# Side-chain replacements in a minibinder against a glutaredoxin domain

The target is a glutaredoxin domain-containing protein from the fungal group leotiomyceta.

Target sequence: MGSSLSTPKNDPQVEAHIQRLVAENPVIAFTKVTCPYCASTKLILKQKRVQHVCIDVDITSGGSALHHTLKQMTGQRTVPCIFINGQRIGGNSELRALKKSGELDKMLESVPRTADHVG

Starting design: MKERLYRKFSKKFRKNGISEDEILKLIDVMAEQAKKDPDFADFLENIDDKELFLIMYELYRRLLQ

Co-folded model of the target and the binder:
């Protein structure tokens, strides 16, 4: 088969997992806790009060493989890597540009809002 | 840059119970990122102070706690 030096970095289960995450979460960002750009992204999403998921690849078990696979799937090597309604919009600068133009609010119109359930 | 961030935000951080040592570490993280990434340095210059404080506080909660 191949040599041990070619141990696959692309785990089909990791790729399928990413695809499920993106498909199941209208807003999802792959982030790192050590990254100030990611902090900006998290703040913007909190302020928009939409349901969202952030996956911190630097502290998540298997996060190195997840980030490696994400880079191969998308061609984006940096965090944050942001998906809205299944579409990769890019990183923090792209998110901020969409916010400034008003386009972000339009993209988020279909996304469920965060709310206190019992109230 | 470090001095400017400290001058702008140290009082607010102390009011939120963040120690002087932690404030300096947080500012170091911001400054080091700005050295490595000119776009981040430009981001810091163009963001308003209230939003920047909130971003730094979010980073503190995740990184230093």
């Amino acid at each position: 088969m191949g040599s041990s030096l070619s141990t696959p970095k692309n785990d089909p289960q990791v790729e399928a997992h990413i695809q499920r995450l993106v498909a199941e979460n209208p807003v999802i960002a792959f982030t790192k806790v050590t990254c100030p750009y990611c902090a900006s992204t998290k703040l913007i999403l909190k302020q928009k009060r939409v349901q969202h998921v952030c996956i911190d690849v630097d502290i998540t078990s298997g996060g190195s493989a997840l980030h490696h696979t994400l880079k191969q799937m998308t061609g984006q090597r940096t965090v944050p890597c942001i998906f809205i309604n299944g579409q990769r919009i890019g990183g923090n600068s792209e998110l901020r540009a969409l916010k400034k133009s008003g386009e972000l609010d339009k993209m988020l119109e279909s996304v469920p809002r965060t709310a206190d359930h019992v109230g | 840059m470090k001095e400017r961030l400290y001058r702008k935000f140290s009082k607010k951080f102390r009011k939120n119970g963040i120690s002087e040592d932690e404030i300096l570490k947080l500012i170091d993280v911001m400054a080091e990122q700005a050295k490595k990434d000119p776009d981040f340095a430009d981001f810091l210059e163009n963001i308003d102070d209230k939003e920047l404080f909130l971003i730094m506080y979010e980073l503190y909660r995740r990184l230093l706690q």

The starting design is a helical minibinder of 65 residues with no well-defined placement on the target. Every structure and binding outcome here is computed, and none is measured. Each variant is built on the running best and compared with it. Residues belong to the binder unless assigned to the target.

1. Predicted affinity following Glu58 to Trp and Arg62 to Val decreases relative to the starting design. Two charges on helix 4 give way to hydrophobic groups, but neither design docks reliably, so contacts cannot explain the result.

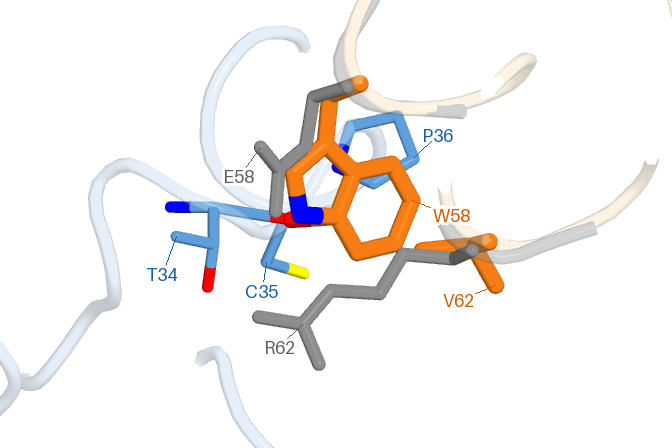
Glu58 to Trp and Arg62 to Val near target Thr34, Cys35 and Pro36, with old side chains gray, new ones orange and target residues blue. The close-ups each come from a single predicted structure, whose polar contacts are dashed; the text counts only contacts that most of the models share.

2. Modelling Leu44 to Val suggests far better binding, and this variant becomes the running best. The binder now takes a definite position, although Val44, on helix 3, makes no consistent target contact. The smaller side chain may act indirectly, through the packing of the binder's helices.

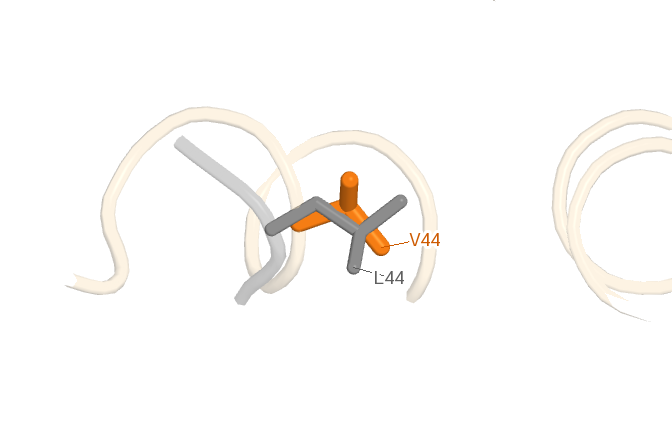
Leu44 to Val, with no target residue close enough to draw.

3. For binding, Glu58 to Tyr with Leu59 to Asp is predicted to be very detrimental. On helix 4, Glu58 rests against target Ala39 and Lys42 and forms a salt bridge with target Lys46, while Leu59 covers target Pro36. The variant loses its placement, plausibly because it removes a charge pair and puts a carboxylate against a nonpolar ring.

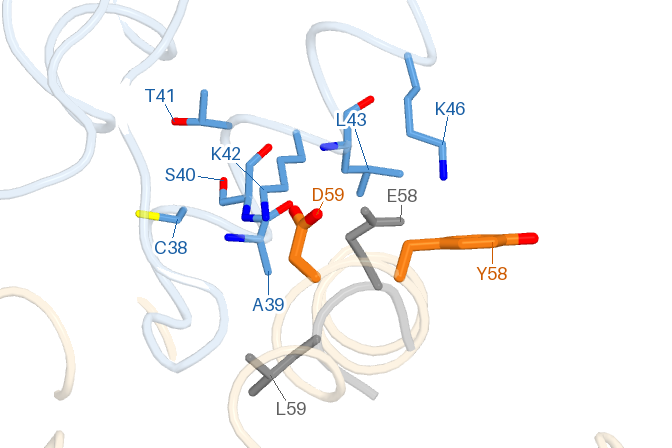
Glu58 to Tyr and Leu59 to Asp near target Ala39, Lys42 and Lys46.

4. Together, Lys25 to Ala, Leu59 to Ile and Leu64 to Ile seem to hurt predicted binding badly. Of the original residues, only Leu59 consistently meets the target, at Pro36. Isoleucine branches closer to the backbone and may fit poorly there, but the variant has no dependable pose to inspect.

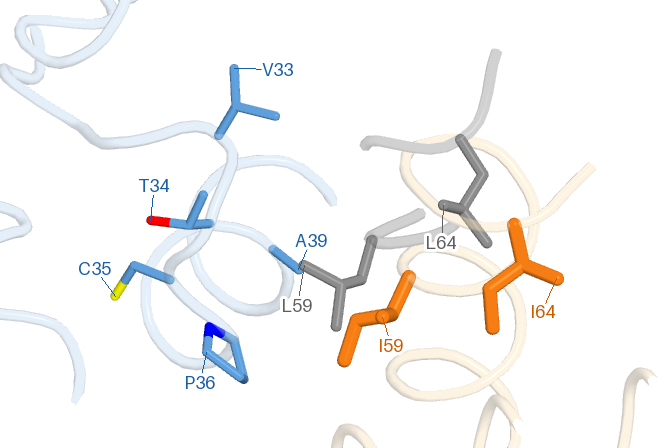
Leu59 to Ile and Leu64 to Ile near target Val33, Thr34 and Pro36.

5. Computed affinity following Leu54 to Ile and Arg62 to Glu falls sharply. Leu54 lies against target Leu43. Arg62, although near target Lys42, leans on target Val33 and pairs with target Asp56. Glutamate would turn that pairing into repulsion, which may be why docking becomes uncertain.

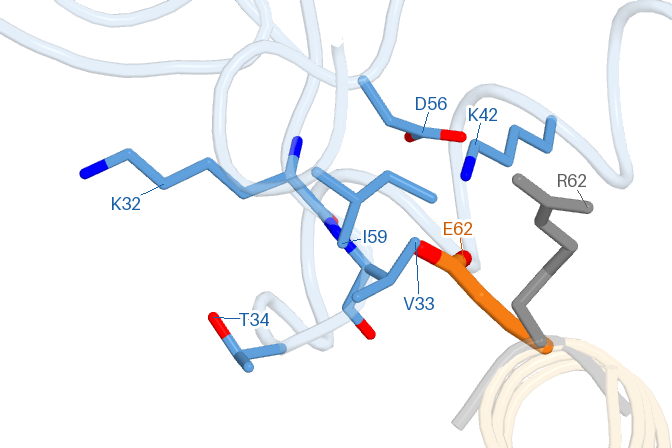
Arg62 to Glu near target Val33, Lys42 and Asp56.

6. Modelling Phe43 to Trp, Ile47 to Asp and Leu59 to Phe suggests much poorer binding. Phe43, on helix 3, sits against target Tyr37 and Arg96, and loop residue Ile47 grazes the same arginine. Larger side chains at 43 and 59 may crowd the interface, though no clear pose remains to show it.

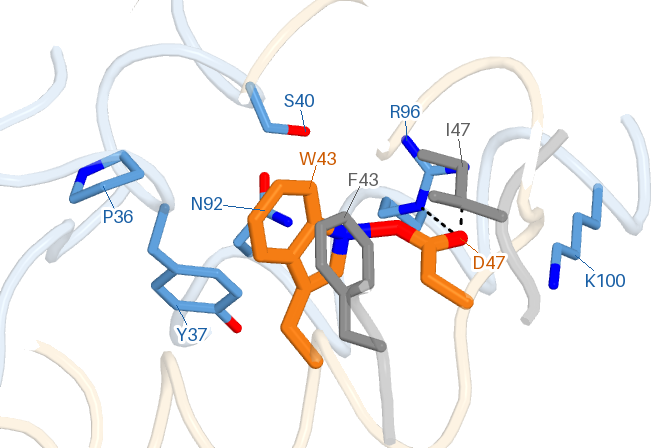
Phe43 to Trp and Ile47 to Asp near target Tyr37 and Arg96.

7. Glu51 to Asp with Leu63 to Tyr is expected to be strongly detrimental to binding. At opposite ends of helix 4, Glu51 forms a salt bridge with target Arg96 and Leu63 touches target Thr34. The variant has no settled position, perhaps because aspartate is too short or tyrosine too bulky.

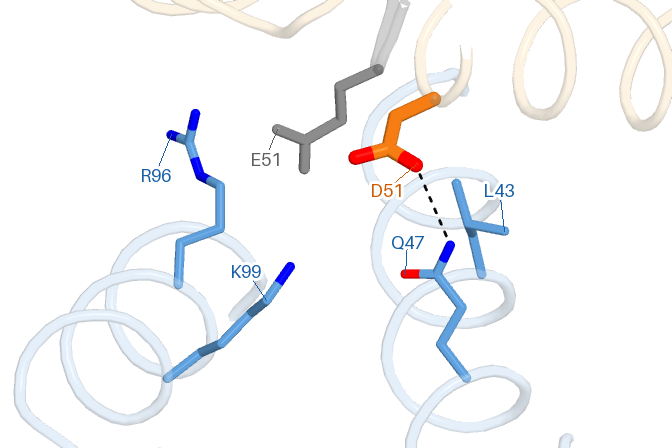
Glu51 to Asp near target Arg96 and Lys99.

8. Phe43 to His, Leu54 to Ile and Arg62 to Gln appear to hurt modelled binding severely. All three sit at the interface, and the pose becomes unreliable. Histidine offers target Tyr37 a smaller, more polar ring, and neutral glutamine cannot keep the salt bridge to target Asp56. Either could contribute.

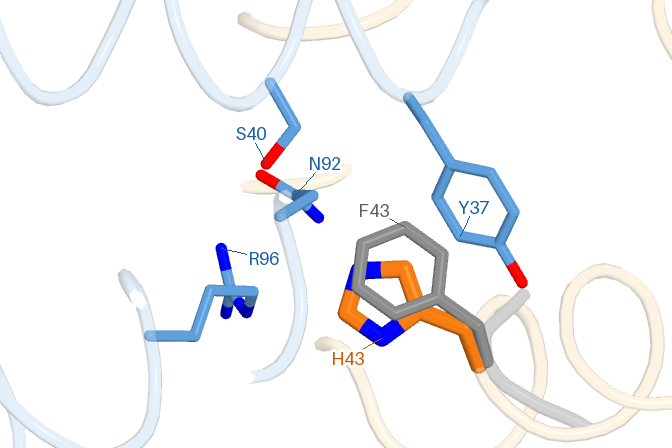
Phe43 to His near target Tyr37 and Arg96.

9. Predicted affinity following Val29 to Ile and Gln33 to His increases, and both helix 2 replacements join Val44 in the running best. Ile29 brushes target Thr34 and Pro36, as valine does. His33 keeps the contact with target Pro36 and adds a hydrogen bond to the backbone of target Thr34. That bond may help, but neither replacement is tested alone.

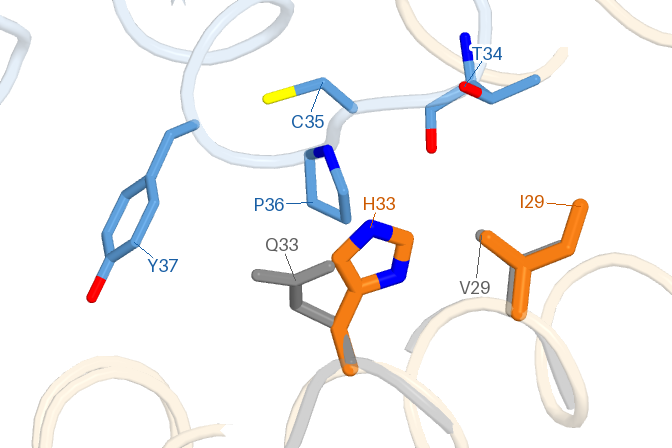
Val29 to Ile and Gln33 to His near target Thr34 and Pro36.

10. Modelling Ile55 to Trp and Arg61 to Gln suggests far weaker binding. Glutamine removes a positive charge near target Lys46, which ought to ease repulsion, yet the variant cannot be placed with confidence. Ile55 fits against the small target residues Ala39 and Ser40, where tryptophan probably lacks room.

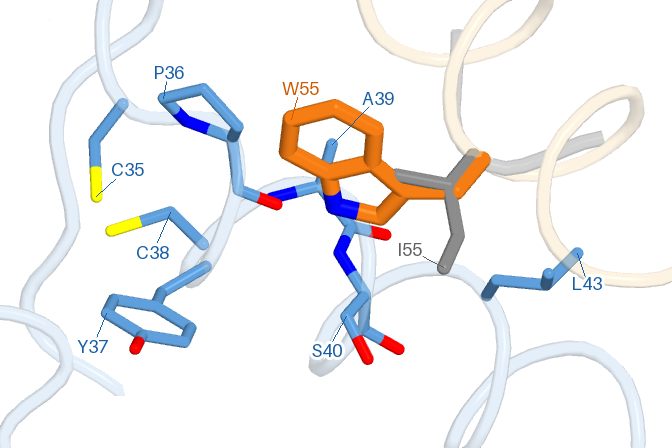
Ile55 to Trp near target Ala39 and Ser40.

11. For binding, the combination of Ile18 to Val, Phe43 to Met and Glu45 to Asp is computed to be very detrimental. Positions 18 and 45 make no lasting target contact. Where Phe43 spans target Tyr37 and Arg96, Met43 only skims the tyrosine, and Leu59 also loses target Pro36.

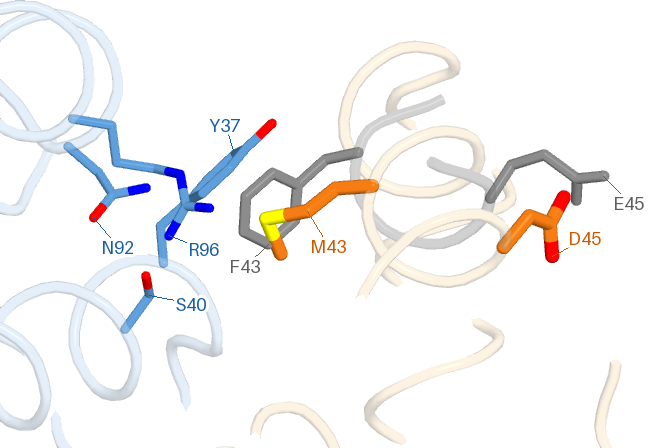
Phe43 to Met and Glu45 to Asp, with target Tyr37 and Arg96.

12. Phe9 to His, Ile18 to Val and Arg61 to Lys seem to help predicted binding, and all three enter the running best. Position 9 on helix 1 and loop position 18 have no steady target partner before or after, and Lys61 still holds a like charge near target Lys46. The contacts do not explain this gain.

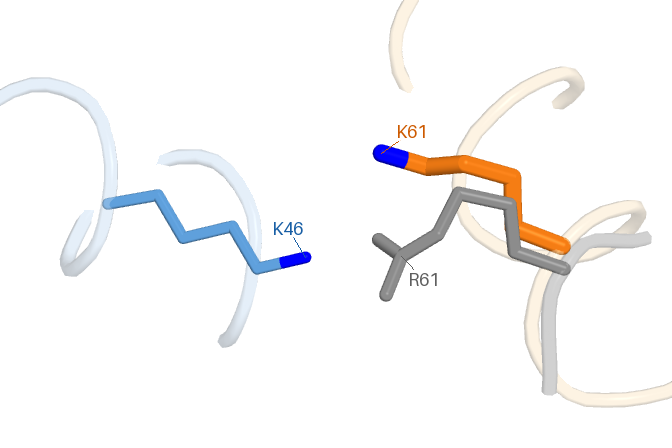
Arg61 to Lys near target Lys46.

13. Expected affinity following Phe43 to Met and Lys50 to Glu decreases greatly. Neither side chain at 50 engages the target consistently. Met43 keeps target Tyr37 but gives up target Arg96, suggesting that a flexible chain covers this patch less well than a flat ring.

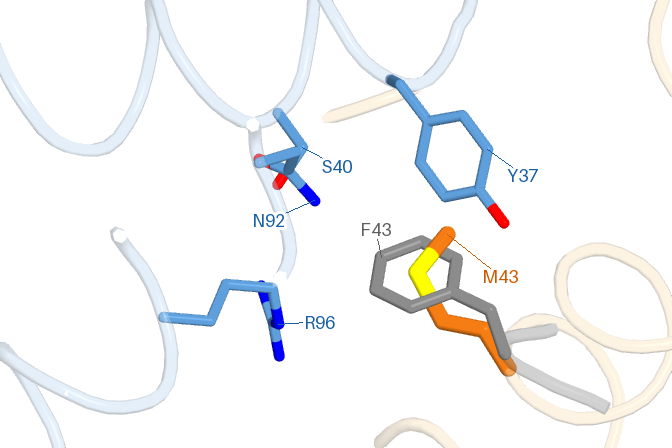
Phe43 to Met near target Tyr37, Ser40, Asn92 and Arg96.

14. Modelling Phe43 to Met with Asp48 to Ser suggests much poorer binding. No trustworthy pose emerges. Asp48 lies in a loop without a regular target contact, so the missing phenyl ring is the likelier cause, although an effect on the loop remains possible.

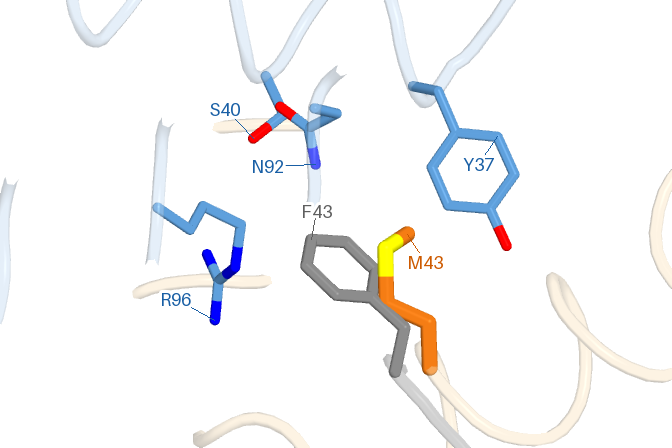
Phe43 to Met beside target Tyr37 and Arg96.

15. Combining Phe40 to Trp, Glu58 to Arg and Arg62 to Pro is predicted to be highly detrimental to binding. Phe40, on helix 3, nestles against target Pro36 and Tyr37, with a backbone hydrogen bond to the latter. Docking turns uncertain, with several possible causes: tryptophan adds bulk, Arg58 would face target Lys42 and Lys46, and proline both abandons target Asp56 and tends to break helices.

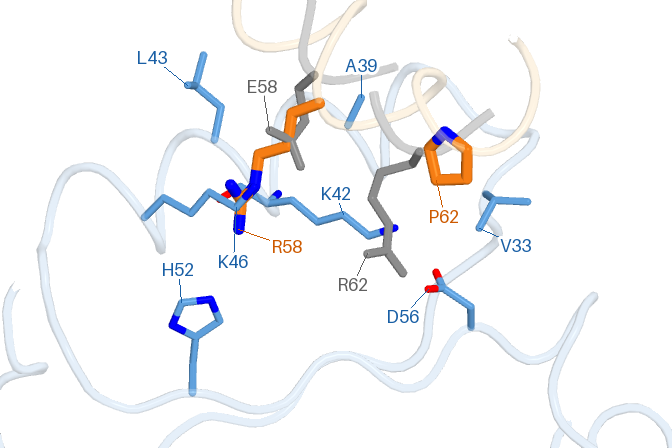
Glu58 to Arg and Arg62 to Pro near target Lys42, Lys46 and Asp56.

16. Ile47 to Leu, Ile55 to Gln and Glu58 to Ile appear to hurt computed binding greatly. The binder no longer settles in one place. Glutamine brings a polar amide to the packing against target Ala39 and Ser40, while Ile58 cannot pair with target Lys46, so both may be mismatched.

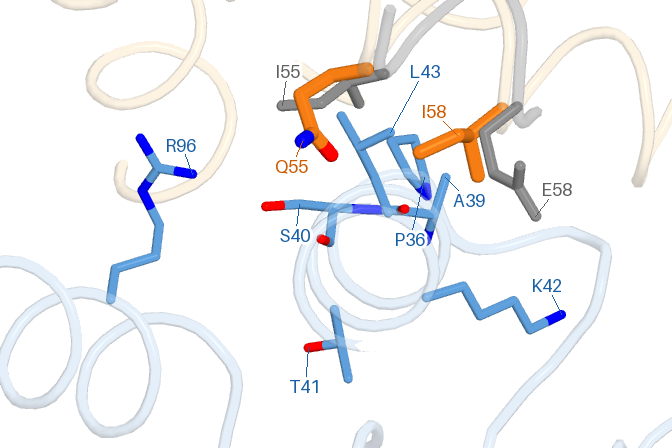
Ile55 to Gln and Glu58 to Ile near target Ala39, Ser40 and Lys42.

17. Predicted affinity following Phe43 to Met alone drops steeply. Met43 touches target Arg96 but leaves target Tyr37, and a new hydrogen bond from binder Asp37 to that tyrosine does not compensate. This replacement is thus enough by itself to cause a large loss.

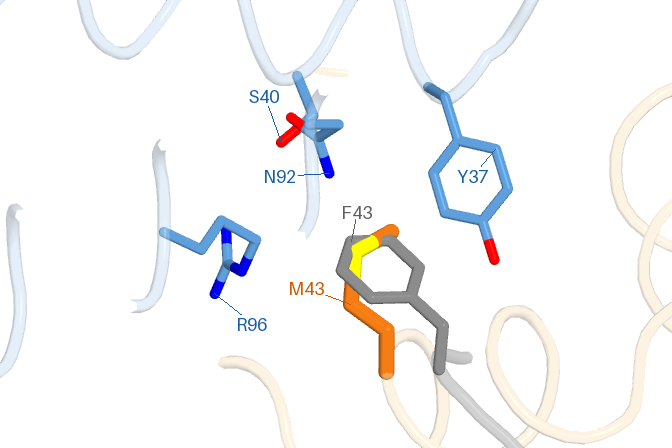
Phe43 to Met with target Tyr37, Asn92 and Arg96.

18. Modelling Phe43 to Met with Glu45 to Asp suggests far poorer binding. Position 45 stays out of steady contact, Met43 again reaches only target Arg96, and Arg62 loses its salt bridge to target Asp56. In no variant does methionine hold both of phenylalanine's partners.

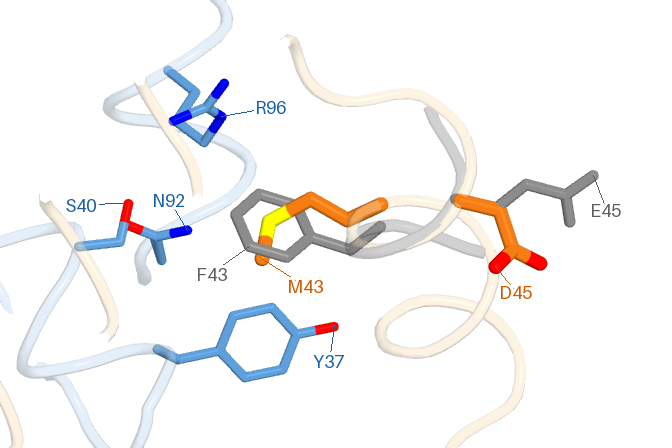
Phe43 to Met and Glu45 to Asp, with target Tyr37, Ser40 and Arg96.

19. For binding, Glu20 to Asp, Phe40 to Tyr and Leu59 to Ile are together predicted to be very detrimental. Position 20 has no consistent contact. Tyr40 keeps target Pro36 but trades target Tyr37 for a hydrogen bond to the backbone of target Thr34, and Ile59 moves from target Pro36 to target Val33 and Thr34. Phe43 and Ile55 take over from Met30 and His33 on that proline, Asp39 gains a backbone hydrogen bond to target Tyr37, and Phe43 loses target Arg96. The interface appears to slip into a less favorable arrangement.

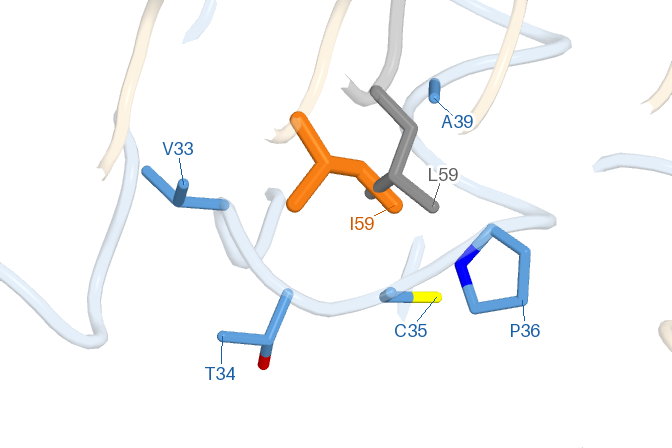
Leu59 to Ile near target Val33, Thr34 and Pro36.

The best design overall is variant 12, which carries Phe9 to His, Ile18 to Val, Val29 to Ile, Gln33 to His, Leu44 to Val and Arg61 to Lys. It has a confidently modelled interface and is predicted to bind far better than the starting design.

Final design: MKERLYRKHSKKFRKNGVSEDEILKLIDIMAEHAKKDPDFADFVENIDDKELFLIMYELYKRLLQ

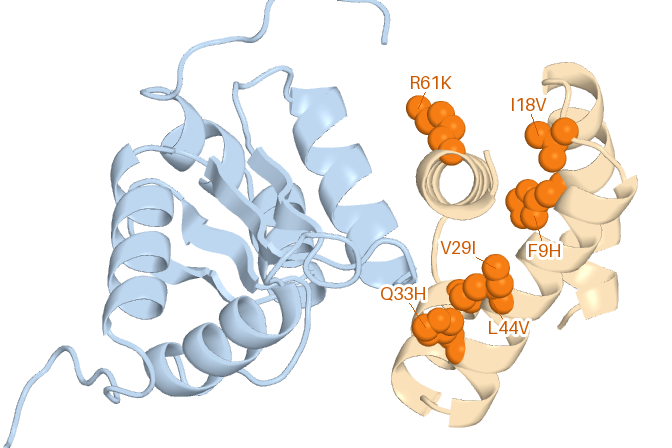
The whole final complex, with the target pale blue, the binder pale orange and side chains that differ from the start as orange spheres.

The predictions favor a binder that surrounds target Pro36 with mostly nonpolar side chains, here Met30, His33, Phe40 and Leu59. The hydrogen bond from His33 to target Thr34 is not seen in the final model. Phe40 also holds target Tyr37, and Phe43 spans target Tyr37 and Arg96. Along helix 4, medium-sized aliphatic residues suit the target helix, with Leu54 on target Leu43 and Ile55 on target Ala39 and Ser40. Long charged side chains flank them, pairing Glu51 with target Arg96, Glu58 with target Lys46 and Arg62 with target Asp56. Valine is strongly favored over leucine at 44, apparently for indirect reasons.

The clearest thing to avoid is methionine at 43. The predictions also disfavor larger side chains at 40, 43 and 55, the replacements tried at 54 and 59, and shortening, neutralizing or reversing the salt-bridging residues, though these lessons rest on variants with several replacements at once.